Q: Which surface of HesB, an Fe-S cluster assembly protein from Microbacteriaceae, does this nanobody cover?

The target is MLTISENAATIIKGLVNQIELENDAGLRIGTKPDDAKGLGLAIAPAPNEGDQVVERDGSRVFLDPAAAPELTDKELDALIDGDTFRFSLRTRS

The starting nanobody is EVQLVESGGGLVQAGGSLRLSCAASGSISDAFGVGWYRQAPGKQRVVVASIGSDGGTSYSNSVKGRFTISRDNAKNTVYLQMNSLKPEDTAVYYCWLMLDNFGLYWGQGTQVTVSS

Predicted starting complex, target first:
Amino acid sequence: MLTISENAATIIKGLVNQIELENDAGLRIGTKPDDAKGLGLAIAPAPNEGDQVVERDGSRVFLDPAAAPELTDKELDALIDGDTFRFSLRTRS
Amino acid sequence: EVQLVESGGGLVQAGGSLRLSCAASGSISDAFGVGWYRQAPGKQRVVVASIGSDGGTSYSNSVKGRFTISRDNAKNTVYLQMNSLKPEDTAVYYCWLMLDNFGLYWGQGTQVTVSS
């Protein structure tokens, strides 16, 4: 199952709080239709039917059924780079 | 920096429909996601709809089946079709955009008022 780093959880909560205060929303990960290796990210108000839901420290990540199998050995991480941030996936040992 | 301008709000009777538009000053084809949130007076902001770069849509339970989000990348525009409107839908509606550098932007909002 995908895990969420402490940094990623903090960033997701911050993003959601800018547009929703109750934290029911989360970060949704799906596959891009024109780039089978690319992942799409969006803030979503709720998981779609069939999404896997992963939670950490009040953050929520929704995994599209097509993406979820590719993420089972991954961790979602986030880094702050100046006034921006970047999500990344890394393989867990 | 991306500018977002919402339009299409107004006064409508319950059961009616409105179509909101959100024009972006830059390309949205590289956006990781776009969506809409709303805020009623004295209420918290809530995300009502989103559409990801994968084309996948998500809706809050309060609007599911009534609202439809779409995007037109050629026009750099996001739409929210709102059908079967209820007085509870009265709010200022804001679009938001998350770019591939994870910048998060939102507009000035458009007022929707649904009379009973």
């Amino acid at each position: 199952m995908l895990t969420i780093s402490e940094n990623a959880a903090t960033i997701i909560k911050g993003l959601v709080n800018q547009i929703e205060l109750e934290n029911d929303a989360g970060l949704r990960i799906g596959t891009k239709p024109d780039d089978a290796k690319g992942l799409g990210l969006a803030i979503a108000p709720a998981p779609n039917e069939g999404d896997q839901v992963v939670e950490r420290d009040g953050s929520r990540v929704f995994l599209d059924p097509a993406a979820a199998p590719e993420l089972t050995d991954k961790e979602l991480d986030a880094l702050i780079d100046g006034d921006t941030f970047r999500f990344s996936l890394r393989t867990r040992s | 920096e991306v500018q977002l301008v919402e339009s299409g709000g107004g006064l409508v009777q319950a059961g009616g429909s409105l179509r909101l538009s959100c024009a972006a000053s830059g390309s949205i084809s590289d956006a990781f996601g776009v969506g809409w949130y709303r805020q009623a007076p004295g209420k918290q902001r809530v995300v009502v709809a989103s559409i990801g770069s994968d084309g996948g849509t998500s809706y809050s339970n309060s609007v599911k089946g009534r609202f439809t989000i779409s995007r037109d990348n050629a026009k750099n525009t996001v739409y929210l079709q709102m059908n079967s409107l209820k007085p509870e839908d009265t709010a200022v509606y804001y679009c938001w955009l998350m770019l591939d550098n994870f910048g998060l932007y939102w507009g000035q909002g458009t007022q929707v008022t649904v009379s009973s």

A: It covers a target helix carrying Leu15, Gln18 and Ile19, the strand from Leu41 to Ala44, and nearby Arg28, Asn48 and Phe85. Numbering is sequential along each chain, not by an antibody scheme. Every structure and binding outcome here is a prediction, with no measured affinity behind it.

Q: The first design combines Ser50Arg, Ser53Pro and Ser58Ile in CDR2. Ser50 hydrogen-bonds to the target's Ile43 backbone, Ser53 grazes its Leu41 region, and Ser58 bonds to its Asn48. What happens?

A: Predicted binding is weaker, so the starting sequence remains the working design. No reliable pose emerges. Losing small hydrogen-bonding side chains may be responsible, but the mutations cannot be judged separately.

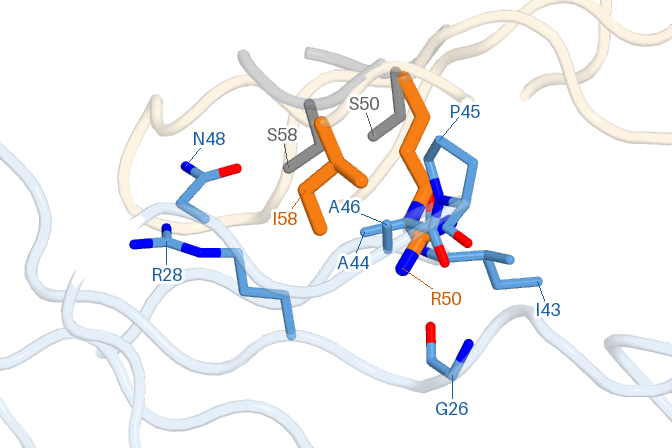
Ser50Arg and Ser58Ile, overlaid on the earlier pose near target Ile43, Pro45 and Asn48, with old side chains gray, new ones orange and target residues blue. These views use one predicted model apiece and draw its polar contacts as dashes; the text counts only contacts that most of the models share.

Q: What about Phe32Tyr and Gly33Ser in CDR1, with Gly103Lys in CDR3? Phe32 rests on the target's Leu41, and neither glycine makes steady contact.

A: Together they are predicted to stabilize the complex greatly, and this becomes the working design. Tyr32 keeps the Leu41 contact, while Ser33 meets the target's Ala42 and hydrogen-bonds to its Ile43 backbone. Lys103 finds no steady partner. Binder Met98 and Leu104 also reach Ile43. The new hydrogen bond is a plausible contributor, though no mutation is isolated.

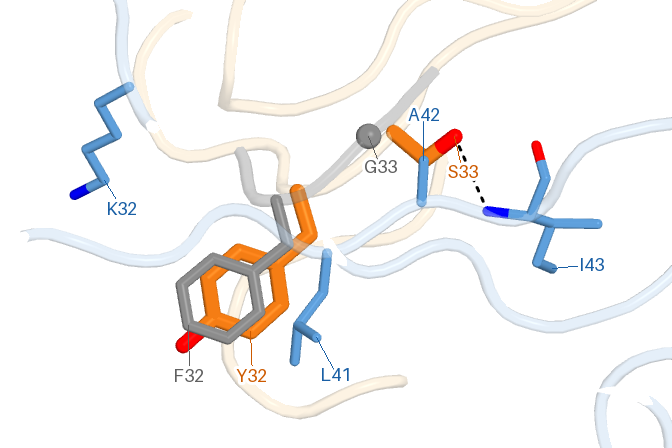
Phe32Tyr and Gly33Ser beside target Leu41, Ala42 and Ile43.

Q: CDR3's Leu104 sits against the target's Leu15, Gln18 and Ile43. How does Leu104Trp fare?

A: It is expected to be a much weaker binder and is dropped. Its placement becomes uncertain, probably because the rigid indole is too large for the space leucine fills between helix and strand.

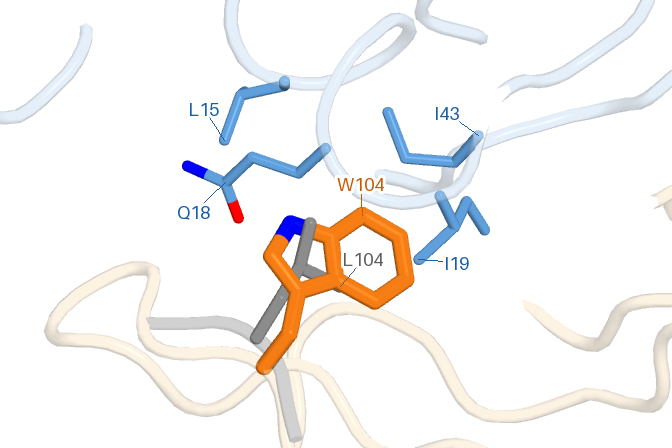
Leu104Trp with target Leu15, Gln18, Ile19 and Ile43.

Q: Asn101, also in CDR3, only brushes the target's Thr84 and Phe85. What does Asn101Ile do?

A: It is predicted to impair binding severely, so asparagine stays. There is no dependable pose, and such light contacts do not explain the loss. Asparagine may support a loop shape that branched isoleucine disfavors.

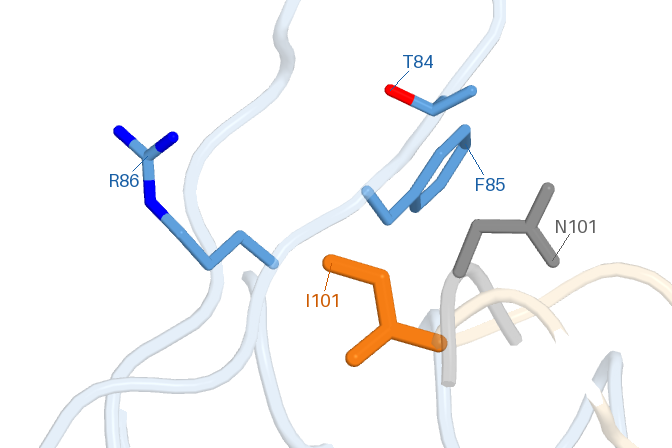
Asn101Ile near target Thr84, Phe85 and Arg86.

Q: And Met98Val, where the CDR3 methionine touches the target's Leu15 and Ile43?

A: Predicted binding is far weaker, and Met98 is kept. The variant has no well-defined placement. Valine is hydrophobic too, but likely lacks the reach and flexibility to span those residues.

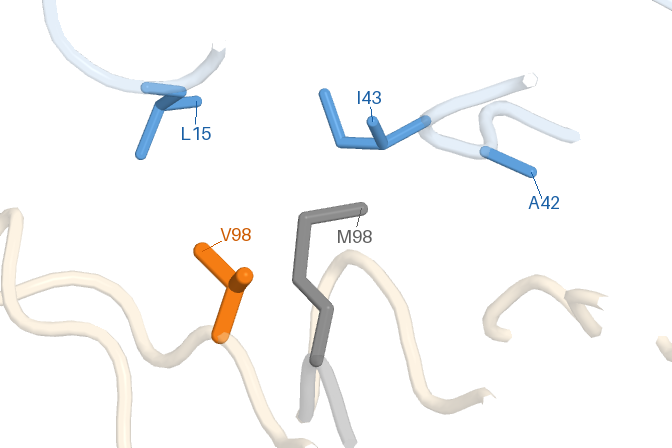
Met98Val with target Leu15, Ala42 and Ile43.

Q: CDR2's Tyr59 skims the target's Pro45 and Ala46. What follows from Tyr59Ile?

A: The mutation is predicted to destabilize the complex and is set aside. Ile59 still skims Pro45. Binder Val47 and Ser60 gain contacts with target Glu20 and Pro45, respectively, while binder Trp106 loses target Gln18. These exchanges offer no clear explanation.

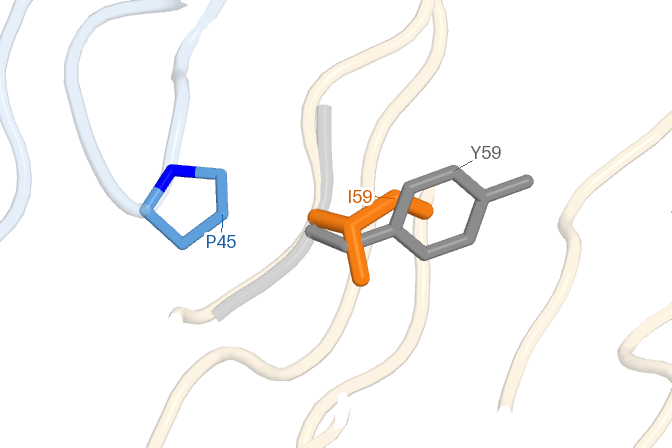
Tyr59Ile beside target Pro45.

Q: Next come Ser53Ile, Ser58Trp and CDR3's Phe102Ile. Ser53 now hydrogen-bonds to the target's Leu41 backbone, Ser58 meets its Pro45 and Asn48, and Phe102 lies against its Leu41, Phe85 and Phe87. What is the result?

A: This design is expected to be a far weaker binder, leaving the working design unchanged. It cannot be placed with confidence. Replacing the serines removes hydroxyls and adds bulk, which could disrupt CDR2's fit, but the blame cannot be divided.

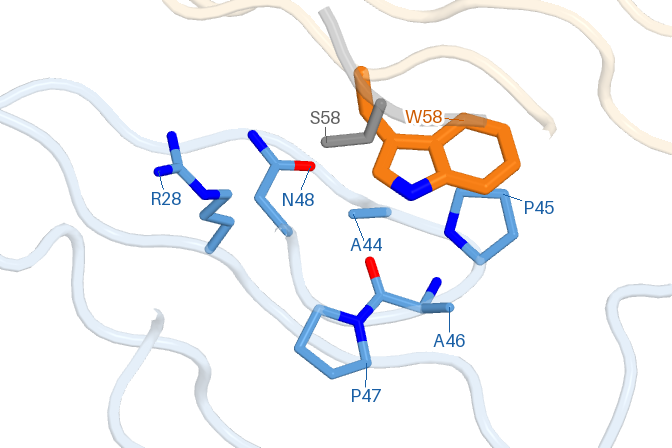
Ser58Trp near target Ala44, Pro45 and Asn48.

Q: What about Ser53Gln alone, at that serine bonded to the target's Leu41 backbone?

A: It is predicted to destabilize the complex sharply, so Ser53 stays. No trustworthy pose is found. Glutamine can hydrogen-bond, but its length probably prevents the close approach that serine allows.

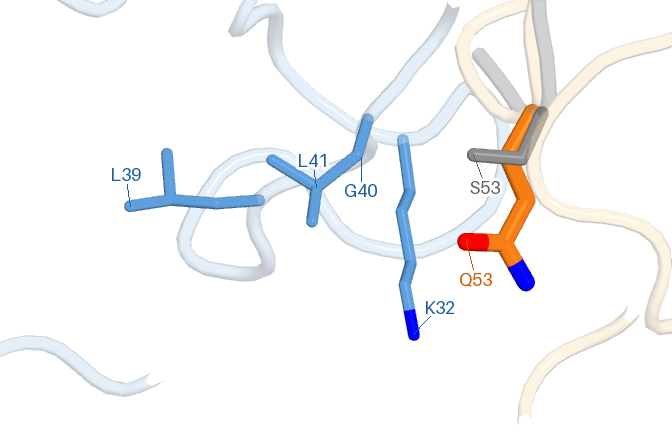
Ser53Gln with target Lys32, Gly40 and Leu41.

Q: Consider Asp54Asn, Tyr59Asn and Phe102Glu. CDR2's Asp54 forms a salt bridge with the target's Arg28, Tyr59 grazes its Pro45, and Phe102 contacts its Leu41, Phe85 and Phe87. How do they fare?

A: The combination is predicted to impair binding and is not kept. Asn54 gives up the salt bridge and bonds to the target's Thr31 backbone, Asn59 grazes Pro45, and Glu102 retains only a faint touch on Phe85. Binder Tyr32 gains contact with Phe87. A charge facing that hydrophobic patch seems unfavorable, though the other mutations may contribute.

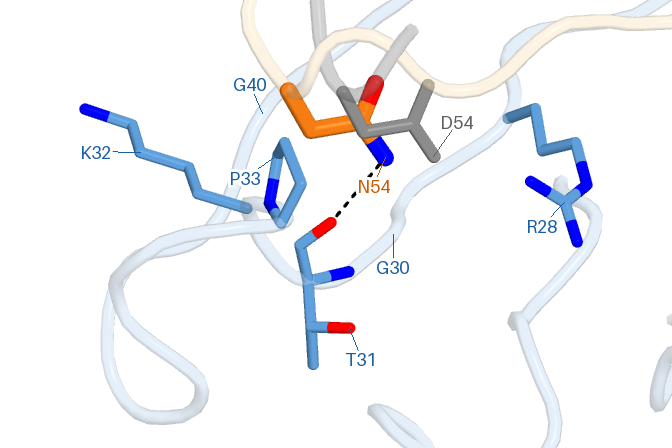
Asp54Asn among target Arg28, Thr31, Lys32 and Gly40.

Q: What of Ser50Asp, Gly52Gln and Asn101Ile? Ser50 bonds to the target's Ile43 backbone, CDR2's Gly52 lightly meets its Leu41 and Ala42, and Asn101 brushes its Thr84 and Phe85.

A: Predicted binding is much weaker, and all are discarded. The pose is unresolved. Asn101Ile is already damaging alone, so this says little about the other mutations.

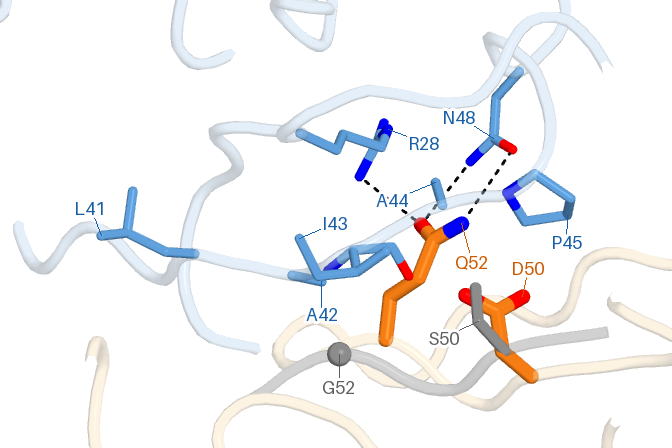
Gly52Gln and Ser50Asp along target Leu41, Ala42 and Ile43.

Q: Now take Thr57Ser in CDR2, with Asp100Asn and Phe102Leu in CDR3. Thr57's backbone bonds to the target's Asn48, Asp100 has no steady partner, and Phe102 sits on the target's Leu41, Phe85 and Phe87. What changes?

A: This is expected to be a stronger binder and becomes the working design. Ser57 preserves the backbone bond, and Asn100 still lacks steady contact. Leu102 touches target Leu15, Phe85, Arg86 and Phe87. Binder Asn101 settles against target Thr84, while binder Arg45 loses its bond to target Gln18. Leucine may fit the patch better, or removing Asp100's charge may help; the effects are not separated.

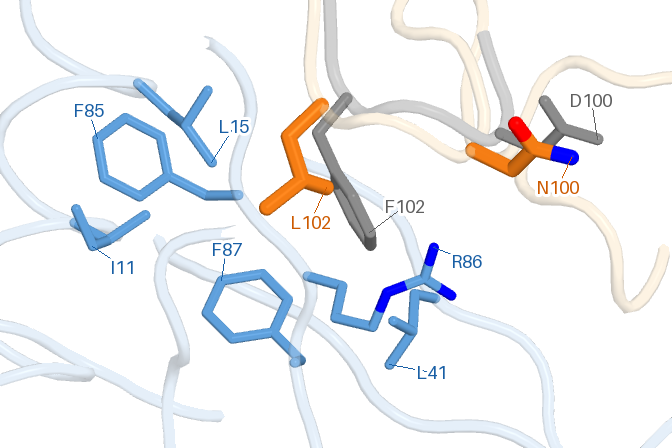
Phe102Leu and Asp100Asn near target Leu15, Phe85, Arg86 and Phe87.

Q: How about Ser50Pro, Gly52Ser and Leu102Ile? Ser50 bonds to the target's Ile43 backbone, Gly52 skims its Leu41 and Ala42, and Leu102 contacts its Leu15 and Phe85 through Phe87.

A: They are predicted to impair binding heavily, so the working design stands. No convincing pose results. Proline removes Ser50's hydroxyl and constrains the backbone, which is one possible cause among these mutations.

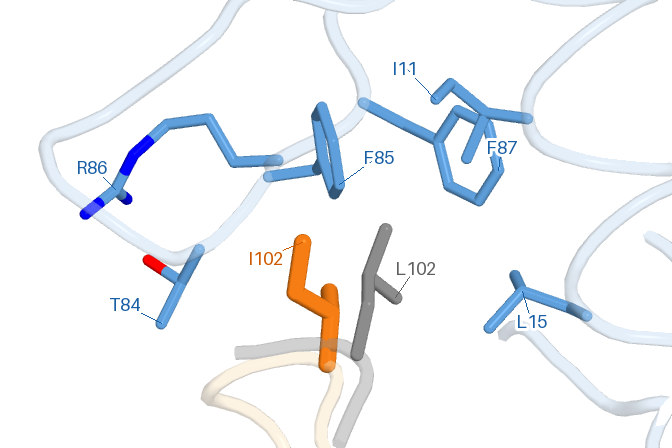
Leu102Ile, overlaid on the earlier pose, with target Leu15, Phe85 and Phe87.

Q: And Leu102Ile by itself, replacing that leucine against the target's Leu15, Phe85, Arg86 and Phe87?

A: Predicted binding is stronger, making this the working design. Ile102 touches target Asp83 and Phe85, and its backbone bonds to target Gln18 and the Asp83 backbone. Binder Tyr32 reaches Phe85, and binder Arg45 regains its Gln18 bond while losing others. Isoleucine's branching may reseat the loop to favor backbone bonding. The previous design's loss therefore probably involves the mutations at 50 or 52.

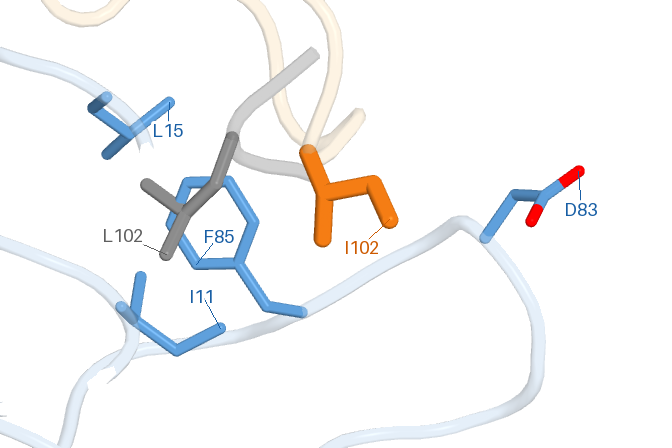
Leu102Ile, with the old binder overlaid on the new pose, near target Leu15, Asp83 and Phe85.

Q: Asp54 has its salt bridge to the target's Arg28 and touches its Gly30 and Lys32. What does Asp54Tyr do?

A: It is predicted to improve binding and joins the working design. Tyr54 hydrogen-bonds to Arg28 and spreads across the target's Gly30 to Lys32 and Gly40 to Ala42. The glycines likely leave room for a flat ring, whose broad contact more than repays the lost salt bridge.

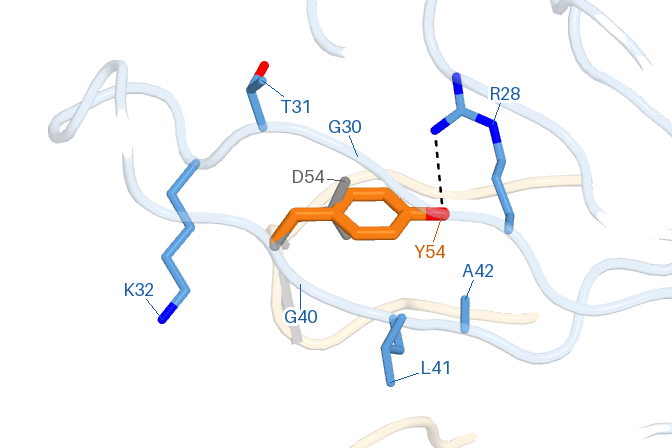
Asp54Tyr with target Arg28, Gly30 to Lys32, and Gly40 to Ala42.

Q: What happens with Ser53Ile, Tyr54Phe and Ser57Gly? Ser53 bonds to the target's Leu41 backbone, Tyr54 bonds to its Arg28 and covers the neighboring strands, and Ser57's backbone bonds to its Asn48.

A: The set is predicted to destabilize the complex greatly and is rejected. Ile53 and Gly57 have no steady contacts, and Phe54 touches only target Lys32. CDR2 appears to lose its hold as the hydrogen bonds disappear, though no single mutation can be blamed.

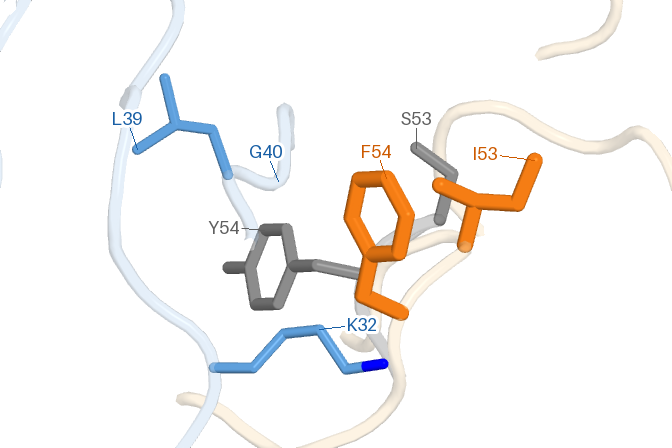
Tyr54Phe and Ser53Ile, with the old binder overlaid on the new pose, near target Lys32, Leu39 and Gly40.

Q: Lys103 just grazes the target's Gln18. How does Lys103Arg compare?

A: Predicted binding is essentially unchanged, and lysine stays. Arg103 grazes Gln18 too, suggesting that either long, positive side chain remains mostly in solvent.

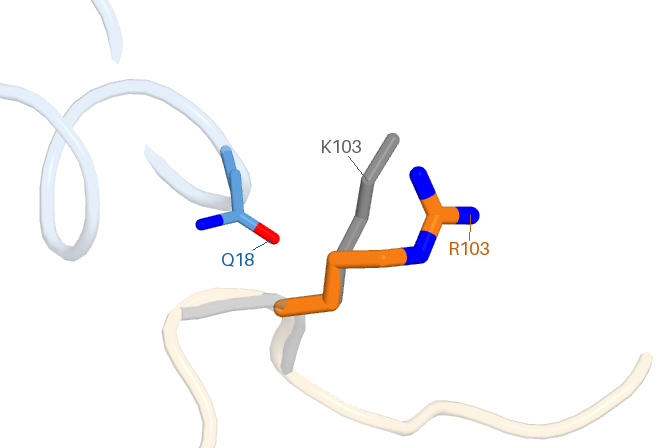
Lys103Arg beside target Gln18.

Q: What about Ser50Ile, at the serine that bonds to the target's Ile43 backbone?

A: It is expected to be a much weaker binder, so Ser50 is retained. No reliable placement remains. Isoleucine cannot supply the side-chain hydrogen bond and may crowd the strand. A need for a small hydroxyl would also fit the losses in designs carrying arginine, aspartate or proline here.

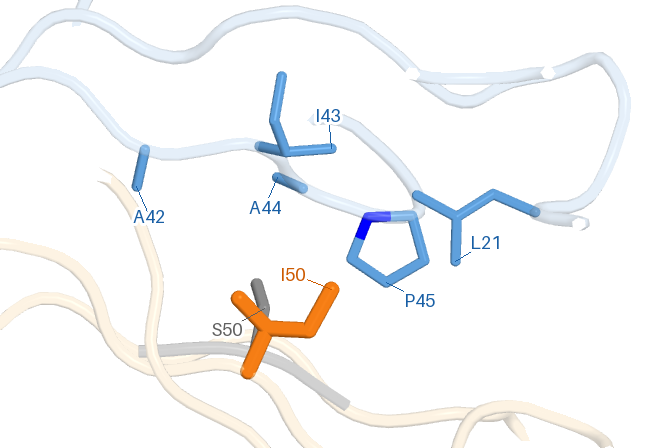
Ser50Ile near target Ala42, Ile43, Ala44 and Pro45.

Q: Which design comes out best overall?

A: The working design that gained Asp54Tyr. Relative to the start, it also carries Phe32Tyr, Gly33Ser, Thr57Ser, Asp100Asn, Phe102Ile and Gly103Lys. Its predicted binding is far stronger, and its interface is modelled with confidence.

Its sequence is EVQLVESGGGLVQAGGSLRLSCAASGSISDAYSVGWYRQAPGKQRVVVASIGSYGGSSYSNSVKGRFTISRDNAKNTVYLQMNSLKPEDTAVYYCWLMLNNIKLYWGQGTQVTVSS

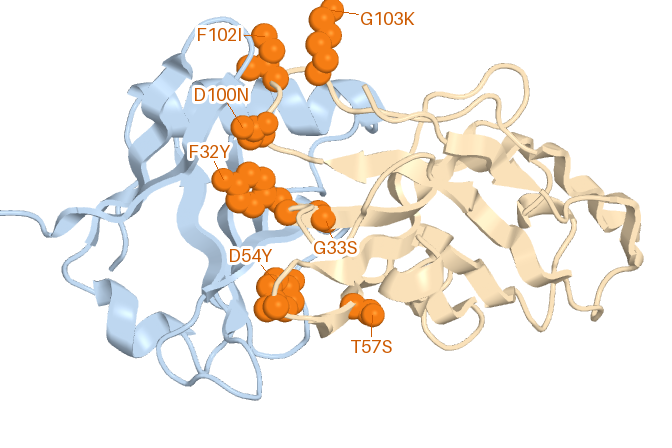
The final complex, with the target pale blue, the binder pale orange and side chains that differ from the start as orange spheres.

Q: What does this target want from a binder?

A: The predictions favor small hydroxyl side chains facing the backbone of the target's Leu41 to Ile43 strand, supplied by binder Ser33, Ser50 and Ser53. Binder Tyr54 suits the surface beside target Arg28, offering both a ring and a hydrogen bond, while binder Ser57 and Ser58 hold target Asn48.

Against target Leu15, Ile19 and Ile43, they favor hydrophobic side chains of fitting length and shape, as in binder Trp96, Met98 and Leu104. Near target Asp83 and Phe85, isoleucine is preferred to leucine at binder position 102, and position 103 accepts lysine or arginine.

They disfavor larger replacements for the binder's Ser50 and Ser53, valine at 98, tryptophan at 104 and possibly a negative charge at 102. Light contact does not make a position free to change: isoleucine in place of binder Tyr59 or Asn101 is predicted to impair binding.